The target was a DUF2795 domain-containing protein from a Chloroflexota bacterium, possibly one domain of the full protein.

Target sequence: MLPRAEPKDWEEILELLEFPASLSEIMKRARDIGGIDHEVHEIIGRLPRDRYDSLEDFLKDIRKTYLADGIAPDKFPV

The binder was a 114-residue nanobody (VHH), numbered sequentially along its chain rather than by an antibody scheme.

Starting sequence: DVQLQESGGGLVQAGGSLRLSCAASGSTSGIKIMGWWRQAPGKEREFVARISRDGITRLADSVKGRFTISIDSAENTLALQMNRLKPEDTAVYYCFALSRRTYWGQGTQVTVSS

Predicted starting complex, target first:
Amino acid sequence: MLPRAEPKDWEEILELLEFPASLSEIMKRARDIGGIDHEVHEIIGRLPRDRYDSLEDFLKDIRKTYLADGIAPDKFPV
Amino acid sequence: DVQLQESGGGLVQAGGSLRLSCAASGSTSGIKIMGWWRQAPGKEREFVARISRDGITRLADSVKGRFTISIDSAENTLALQMNRLKPEDTAVYYCFALSRRTYWGQGTQVTVSS
Repeated sequence: MLPRAEPKDWEEILELLEFPASLSEIMKRARDIGGIDHEVHEIIGRLPRDRYDSLEDFLKDIRKTYLADGIAPDKFPV
Repeated sequence: DVQLQESGGGLVQAGGSLRLSCAASGSTSGIKIMGWWRQAPGKEREFVARISRDGITRLADSVKGRFTISIDSAENTLALQMNRLKPEDTAVYYCFALSRRTYWGQGTQVTVSS
């Protein structure tokens, strides 16, 4: 199983986020940017925490979500 | 603060072209992305196109191949070239700029008659 989003699709949002941030703030930023990949929106909307203190914490939960969806670690786009 | 001024809207027949412009002024050094959204009567705003500081572009599927977004380096002005216009493109077009917060222009009406 492969993700539909590519690394560049994630980079578009990741470069524009500031931490610490709530998940609500992150989702609003993603909506405001416009044209963000559907899978990126979908993954963010399923993250388990409502606040992230750093980019590294955010990425860890994204990877866990991909793993739960059946994506092998060497195929993660982040 | 950032101020955005759109121009170039108007009435055009289907199949025609228009070029929208958006001039940014004020505290523009922090702008990371500029772009266009549109809103037709009774509908939610729809993403149209954006361009990053690095020149990377993204267009909505509904306008790919017909619209081109660019920055005029001589004028520091965002442009949207709209070709092969359809009645479905009728909307108010808003320029936006993203920095620490999002800034919106006042909008310019584009009307495409059949």

The site on the target comprised helical residues E12, E15, L16, K28, R29, R31, D32 and I33, with E18 and G34 to I36 in loops. Every structure and effect on binding here was computed, not measured.

## Candidate 1

The R50N + R100Y + T102I variant was predicted to be a far weaker binder than the starting design. In CDR2, R50 had formed a salt bridge with target E12, lain against target I33 and hydrogen-bonded to the target's G34 backbone. In CDR3, R100 and T102 had hydrogen-bonded to target R29 and D32, respectively. The variant could not be placed reliably, and no single replacement could be blamed.

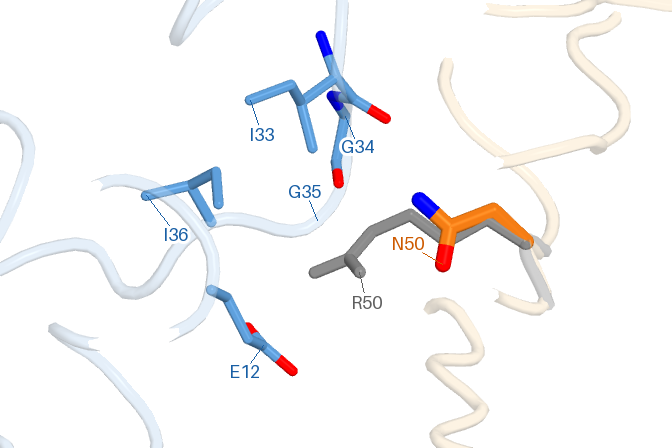
R50N, laid onto the earlier pose near target E12 and I33 to I36, with the old side chain gray, the new one orange and target residues blue. Here and below, any dashes link polar atoms that lie close in one sampled model; the description keeps to bonds found in a majority of the models.

## Candidate 2

With I33V + R100N, the binder was expected to hold the target about as before, and the starting design remained the current lead. In CDR1, the smaller valine still touched target L16. N100 kept the hydrogen bond to target R29, which came from the binder's backbone and so presumably did not need arginine.

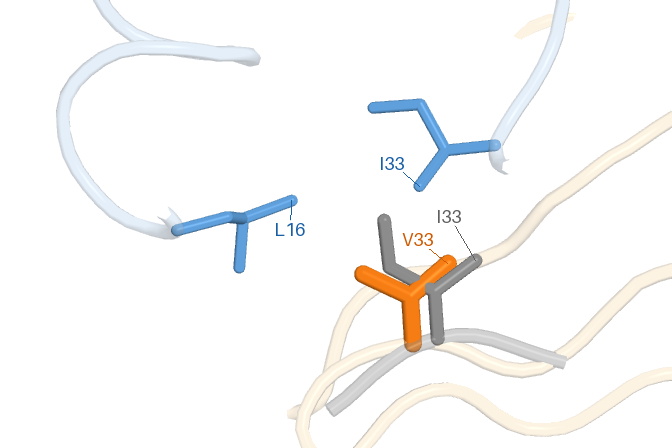
Binder I33V with target L16 and I33.

## Candidate 3

When R58K was introduced, predicted binding improved, and this became the current lead. In CDR2, R58 had paired with target D9 and E12 and rested against G35. Lysine kept only the E12 salt bridge but hydrogen-bonded to the G35 backbone. Its compact charged tip may have fitted better between that acid and the loop.

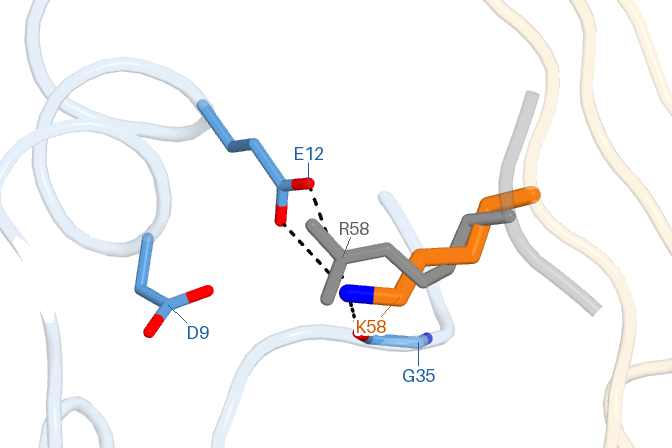
R58K with target D9, E12 and G35.

## Candidate 4

For modelled binding, R50N + T102R was strongly detrimental. No dependable pose emerged. Asparagine was probably too short, and lacked the charge, to take over R50's link to target E12. Arginine at 102 also displaced a small residue that had fitted against target D32, so either could have contributed.

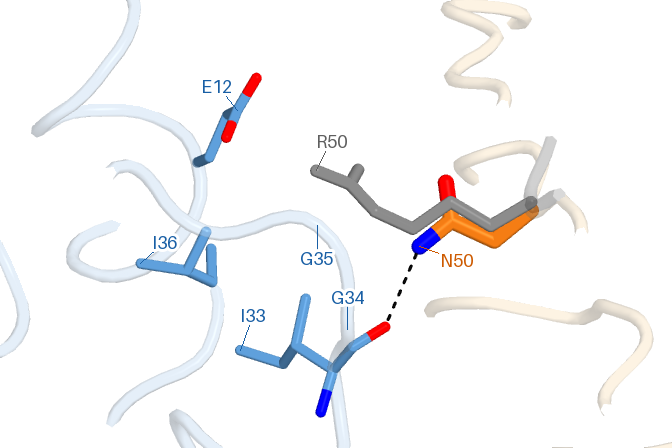
R50N with target E12 and I33 to I36.

## Candidate 5

Introducing I56K + L98I + S99A improved predicted binding, and all three were carried forward. Position 56 in CDR2 had no persistent target contact before or after. In CDR3, L98 had touched target L16, R29 and I33, whereas I98 touched R29, D32 and I33. A99 retained the backbone hydrogen bond to target R29, and R100 regained its own. The branched isoleucine may have seated the loop better along the helix, though it was not tested alone.

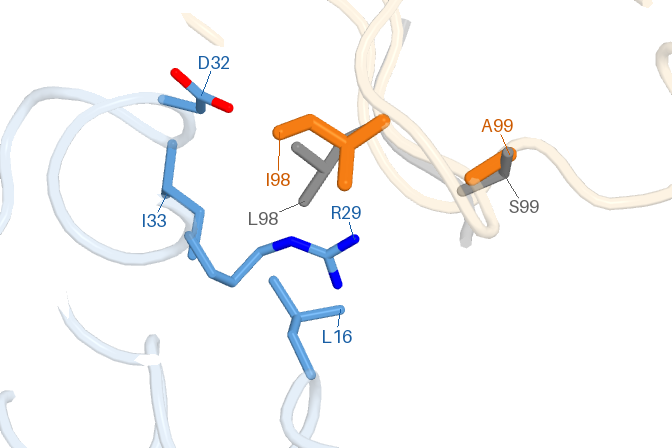
L98I + S99A with target L16, R29, D32 and I33.

## Candidate 6

For I33Y + R50T + R100Y, computed binding was much lower. No credible complex was obtained. Threonine removed the charge that had paired with target E12, while bulky tyrosines replaced the residues beside target L16 and R29. Their effects could not be separated.

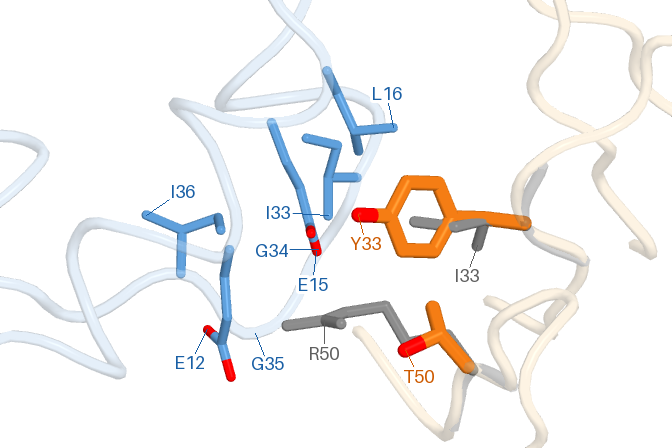
Binder R50T + I33Y, laid onto the earlier pose, with target E12, E15, L16 and I33 to I36.

## Candidate 7

The D54K + F96Y variant was a stronger binder in the predictions and became the current lead. F96 in CDR3 had leaned on target I33. Tyrosine kept that contact and added a hydrogen bond to the same residue's backbone. Binder I33 also reached target I33, while I98 let go of it. The added hydroxyl was a plausible source of the gain, but the charge reversal at CDR2 position 54 could have helped despite making no lasting contact.

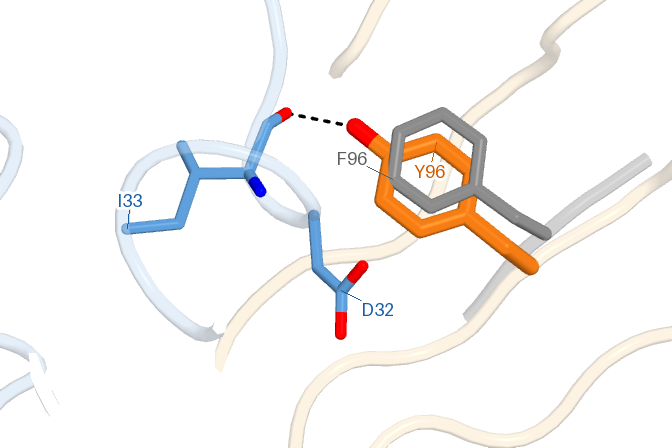
F96Y with target D32 and I33.

## Candidate 8

With I33K + K56R, the binder was predicted to bind far less avidly. Binder I33 had sat against target L16 and I33. Lysine kept the L16 contact, paired with target E15 and hydrogen-bonded to the E12 backbone. R56 newly paired with target E12, but two existing salt bridges disappeared: binder K58 to E12 and binder K32 to target E18. The new charges may have competed with established ones while disturbing a hydrophobic patch.

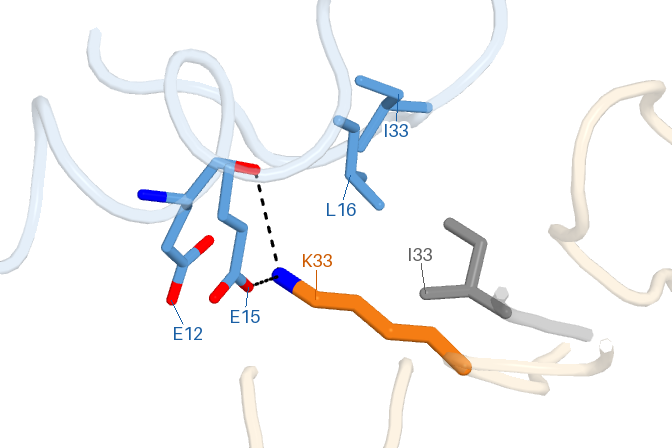
Binder I33K with target E12, E15, L16 and I33.

## Candidate 9

When Y96W was introduced, modelled binding declined sharply. Tryptophan still touched target I33, but its hydrogen bond went to the backbone of target D32 instead, and it now lay against D32 too. The contact between binder I33 and target I33 was lost. The larger ring probably fitted this space poorly, and a different hydrogen bond did not compensate.

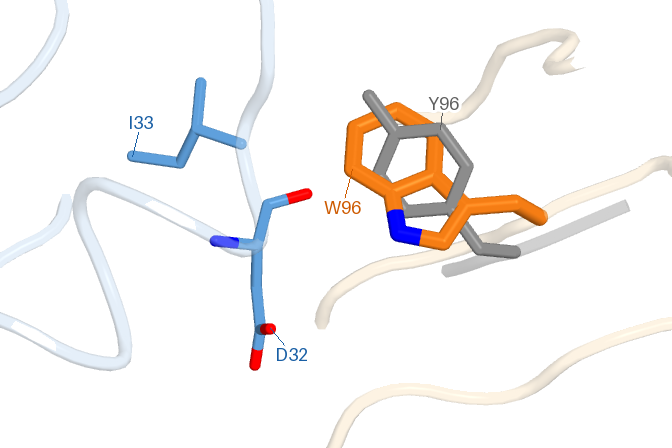
Y96W with target D32 and I33.

## Candidate 10

K58I + Y96G was highly detrimental to predicted binding. The variant had no trustworthy placement on the target. Isoleucine could not reproduce the lysine's bonds to target E12 and G35, and glycine left no side chain to meet target I33, so two likely anchors went at once.

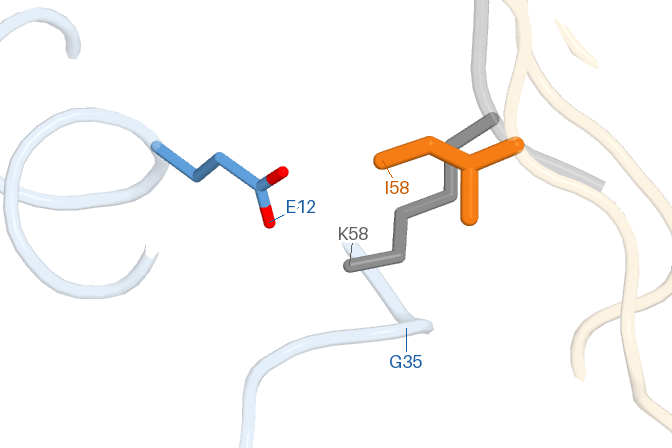
K58I with target E12 and G35.

## Candidate 11

Introducing I33S + K56L + R101L impaired computed binding. Serine still touched target L16 but no longer reached target I33. L56 only grazed target E15, and CDR3 position 101 stayed marginal to target R29. A thinner hydrophobic contact at binder position 33 was one possible cause, and the loss of two positive charges another.

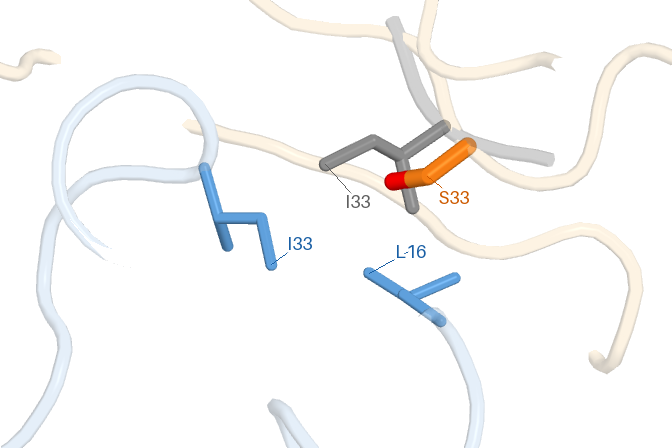
Binder I33S with target L16 and I33.

## Candidate 12

For R50K + K58H, expected binding was lower. K50 preserved the bonds to target E12 and G34 but lost arginine's contact with target I33. H58 merely rested on target G35, with neither the salt bridge nor the hydrogen bond. A mostly neutral histidine seemed a poor partner for E12, although the change at 50 may also have cost something.

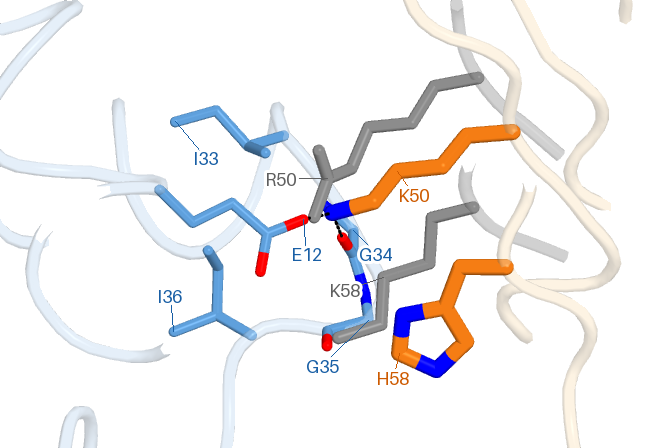
R50K + K58H with target E12 and I33 to I36.

## Candidate 13

The Y96R variant was modelled as a weaker binder than the current lead. Arginine abandoned target I33 for D32, forming a salt bridge and a hydrogen bond to its backbone. Meanwhile, binder I98 left target R29 and D32, and R100 lost its hydrogen bond to R29. The new charge pair apparently did not repay the loss of the ring and the disturbance to CDR3.

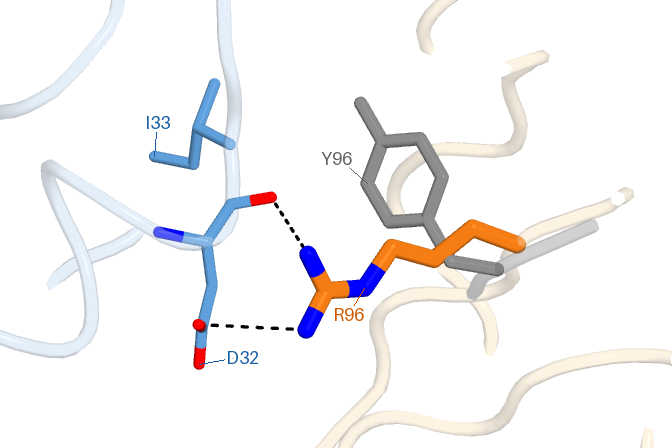
Y96R with target D32 and I33.

## Candidate 14

With K58R + I98D + R100H, the binder was expected to bind much less tightly. R58 again paired with target D9 and E12, without the G35 hydrogen bond, undoing an earlier gain. D98 formed a salt bridge with target R29, but H100 only brushed that residue, and T102 lost its hydrogen bond to target D32. A carboxylate so close to target I33 and D32 may have been unfavorable despite its partner.

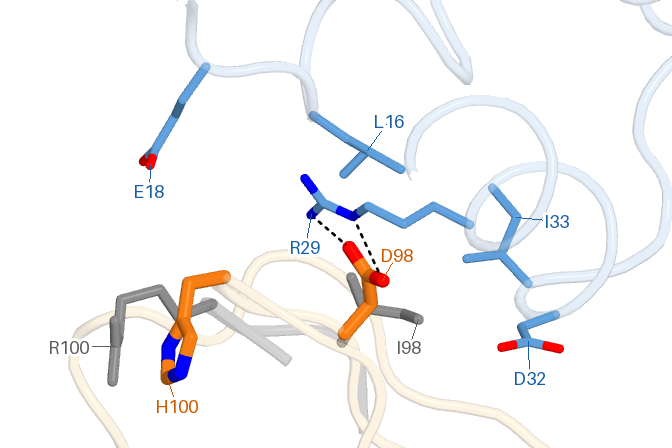
I98D + R100H with target L16, E18, R29, D32 and I33.

## Candidate 15

When I33S + I98P + A99V was introduced, predicted binding fell steeply. S33 made no consistent contact, and P98 shifted from target R29 and D32 to L16 and I33, although V99 kept the backbone bond to R29. Binder K32 lost target L16 and E18, with R100 taking over E18, and T102 lost its bond to D32. Proline may have reshaped CDR3 just as serine loosened CDR1.

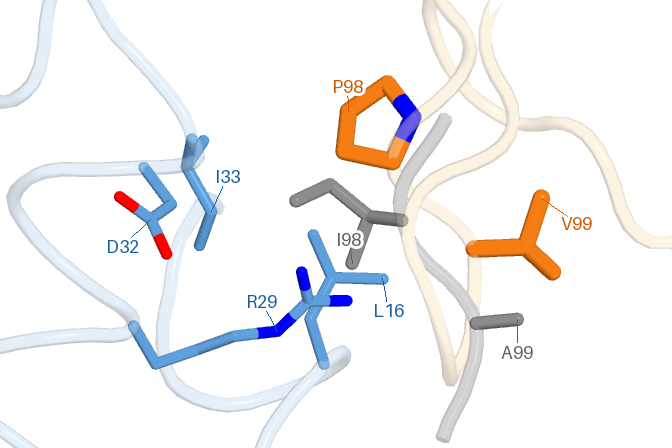
I98P + A99V with target L16, R29, D32 and I33.

## Candidate 16

R50L was severely detrimental to modelled binding. Leucine kept the contact with target I33 but lost both the E12 salt bridge and the G34 hydrogen bond. As a lone replacement, it gave the clearest evidence that hydrophobic contact was not enough here.

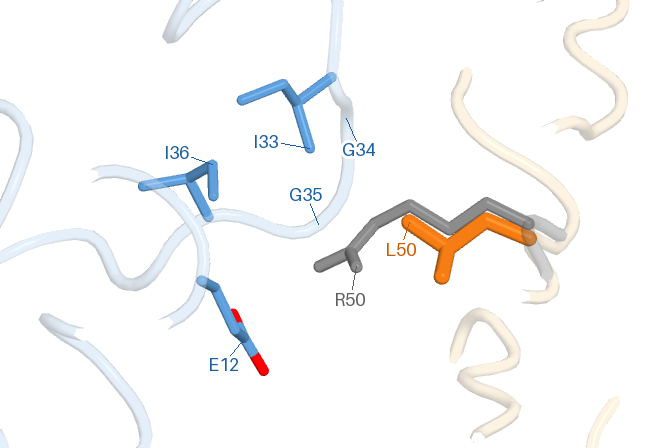
R50L with target E12 and I33 to I36.

## Candidate 17

Introducing K58Y + Y96L impaired predicted binding. Y58 lay against target G35 without either of lysine's polar bonds. L96 lost the hold on target I33 and only skimmed D32. Both losses probably mattered, but the pair did not reveal their shares.

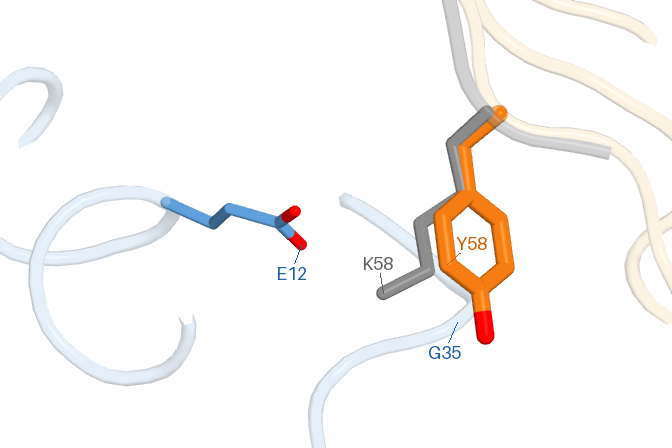
K58Y with target E12 and G35.

## The resulting design

The best design was candidate 7, carrying D54K + I56K + R58K + F96Y + L98I + S99A. It was predicted to bind far better than the start, with moderate confidence in its interface.

Final sequence: DVQLQESGGGLVQAGGSLRLSCAASGSTSGIKIMGWWRQAPGKEREFVARISRKGKTKLADSVKGRFTISIDSAENTLALQMNRLKPEDTAVYYCYAIARRTYWGQGTQVTVSS

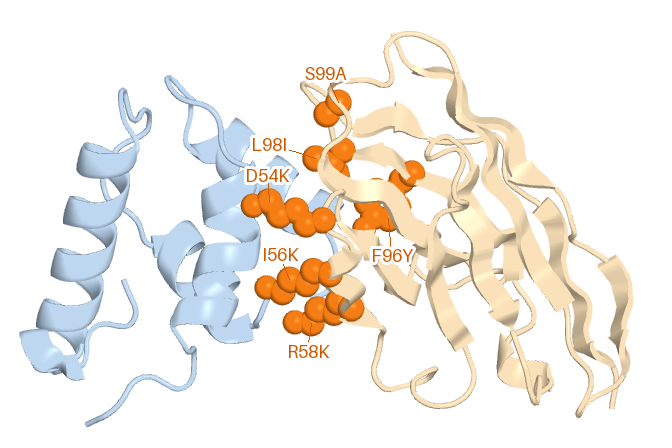
The whole final complex, with the target pale blue, the binder pale orange and side chains that differ from the start as orange spheres.

The predictions favored two positive residues around target E12, each also bonding to the glycine loop: arginine at binder position 50 and lysine at 58. Every candidate that replaced R50 fared worse. Framework W37 and F47 covered the same loop but were never varied.

At binder position 96, they favored tyrosine, whose ring and hydroxyl could meet both the side chain and the backbone of target I33. Tryptophan and arginine, which bonded to target D32 instead, were each worse.

Elsewhere, the favored designs had a branched hydrophobic residue at binder position 33 against target L16, beside K32 paired with target E18. Along target R29 and D32, they had isoleucine at 98, backbone hydrogen bonds from 99 and 100, and threonine at 102. Lysines at 54 and 56 were retained without evidence of their individual worth.

The predictions argued against removing the charge at 50 and, less certainly because the changes came in groups, against uncharged residues at 58, serine or lysine at 33, and aspartate or proline at 98. New salt bridges were not favored when they came at the expense of existing hydrophobic contacts and backbone bonds.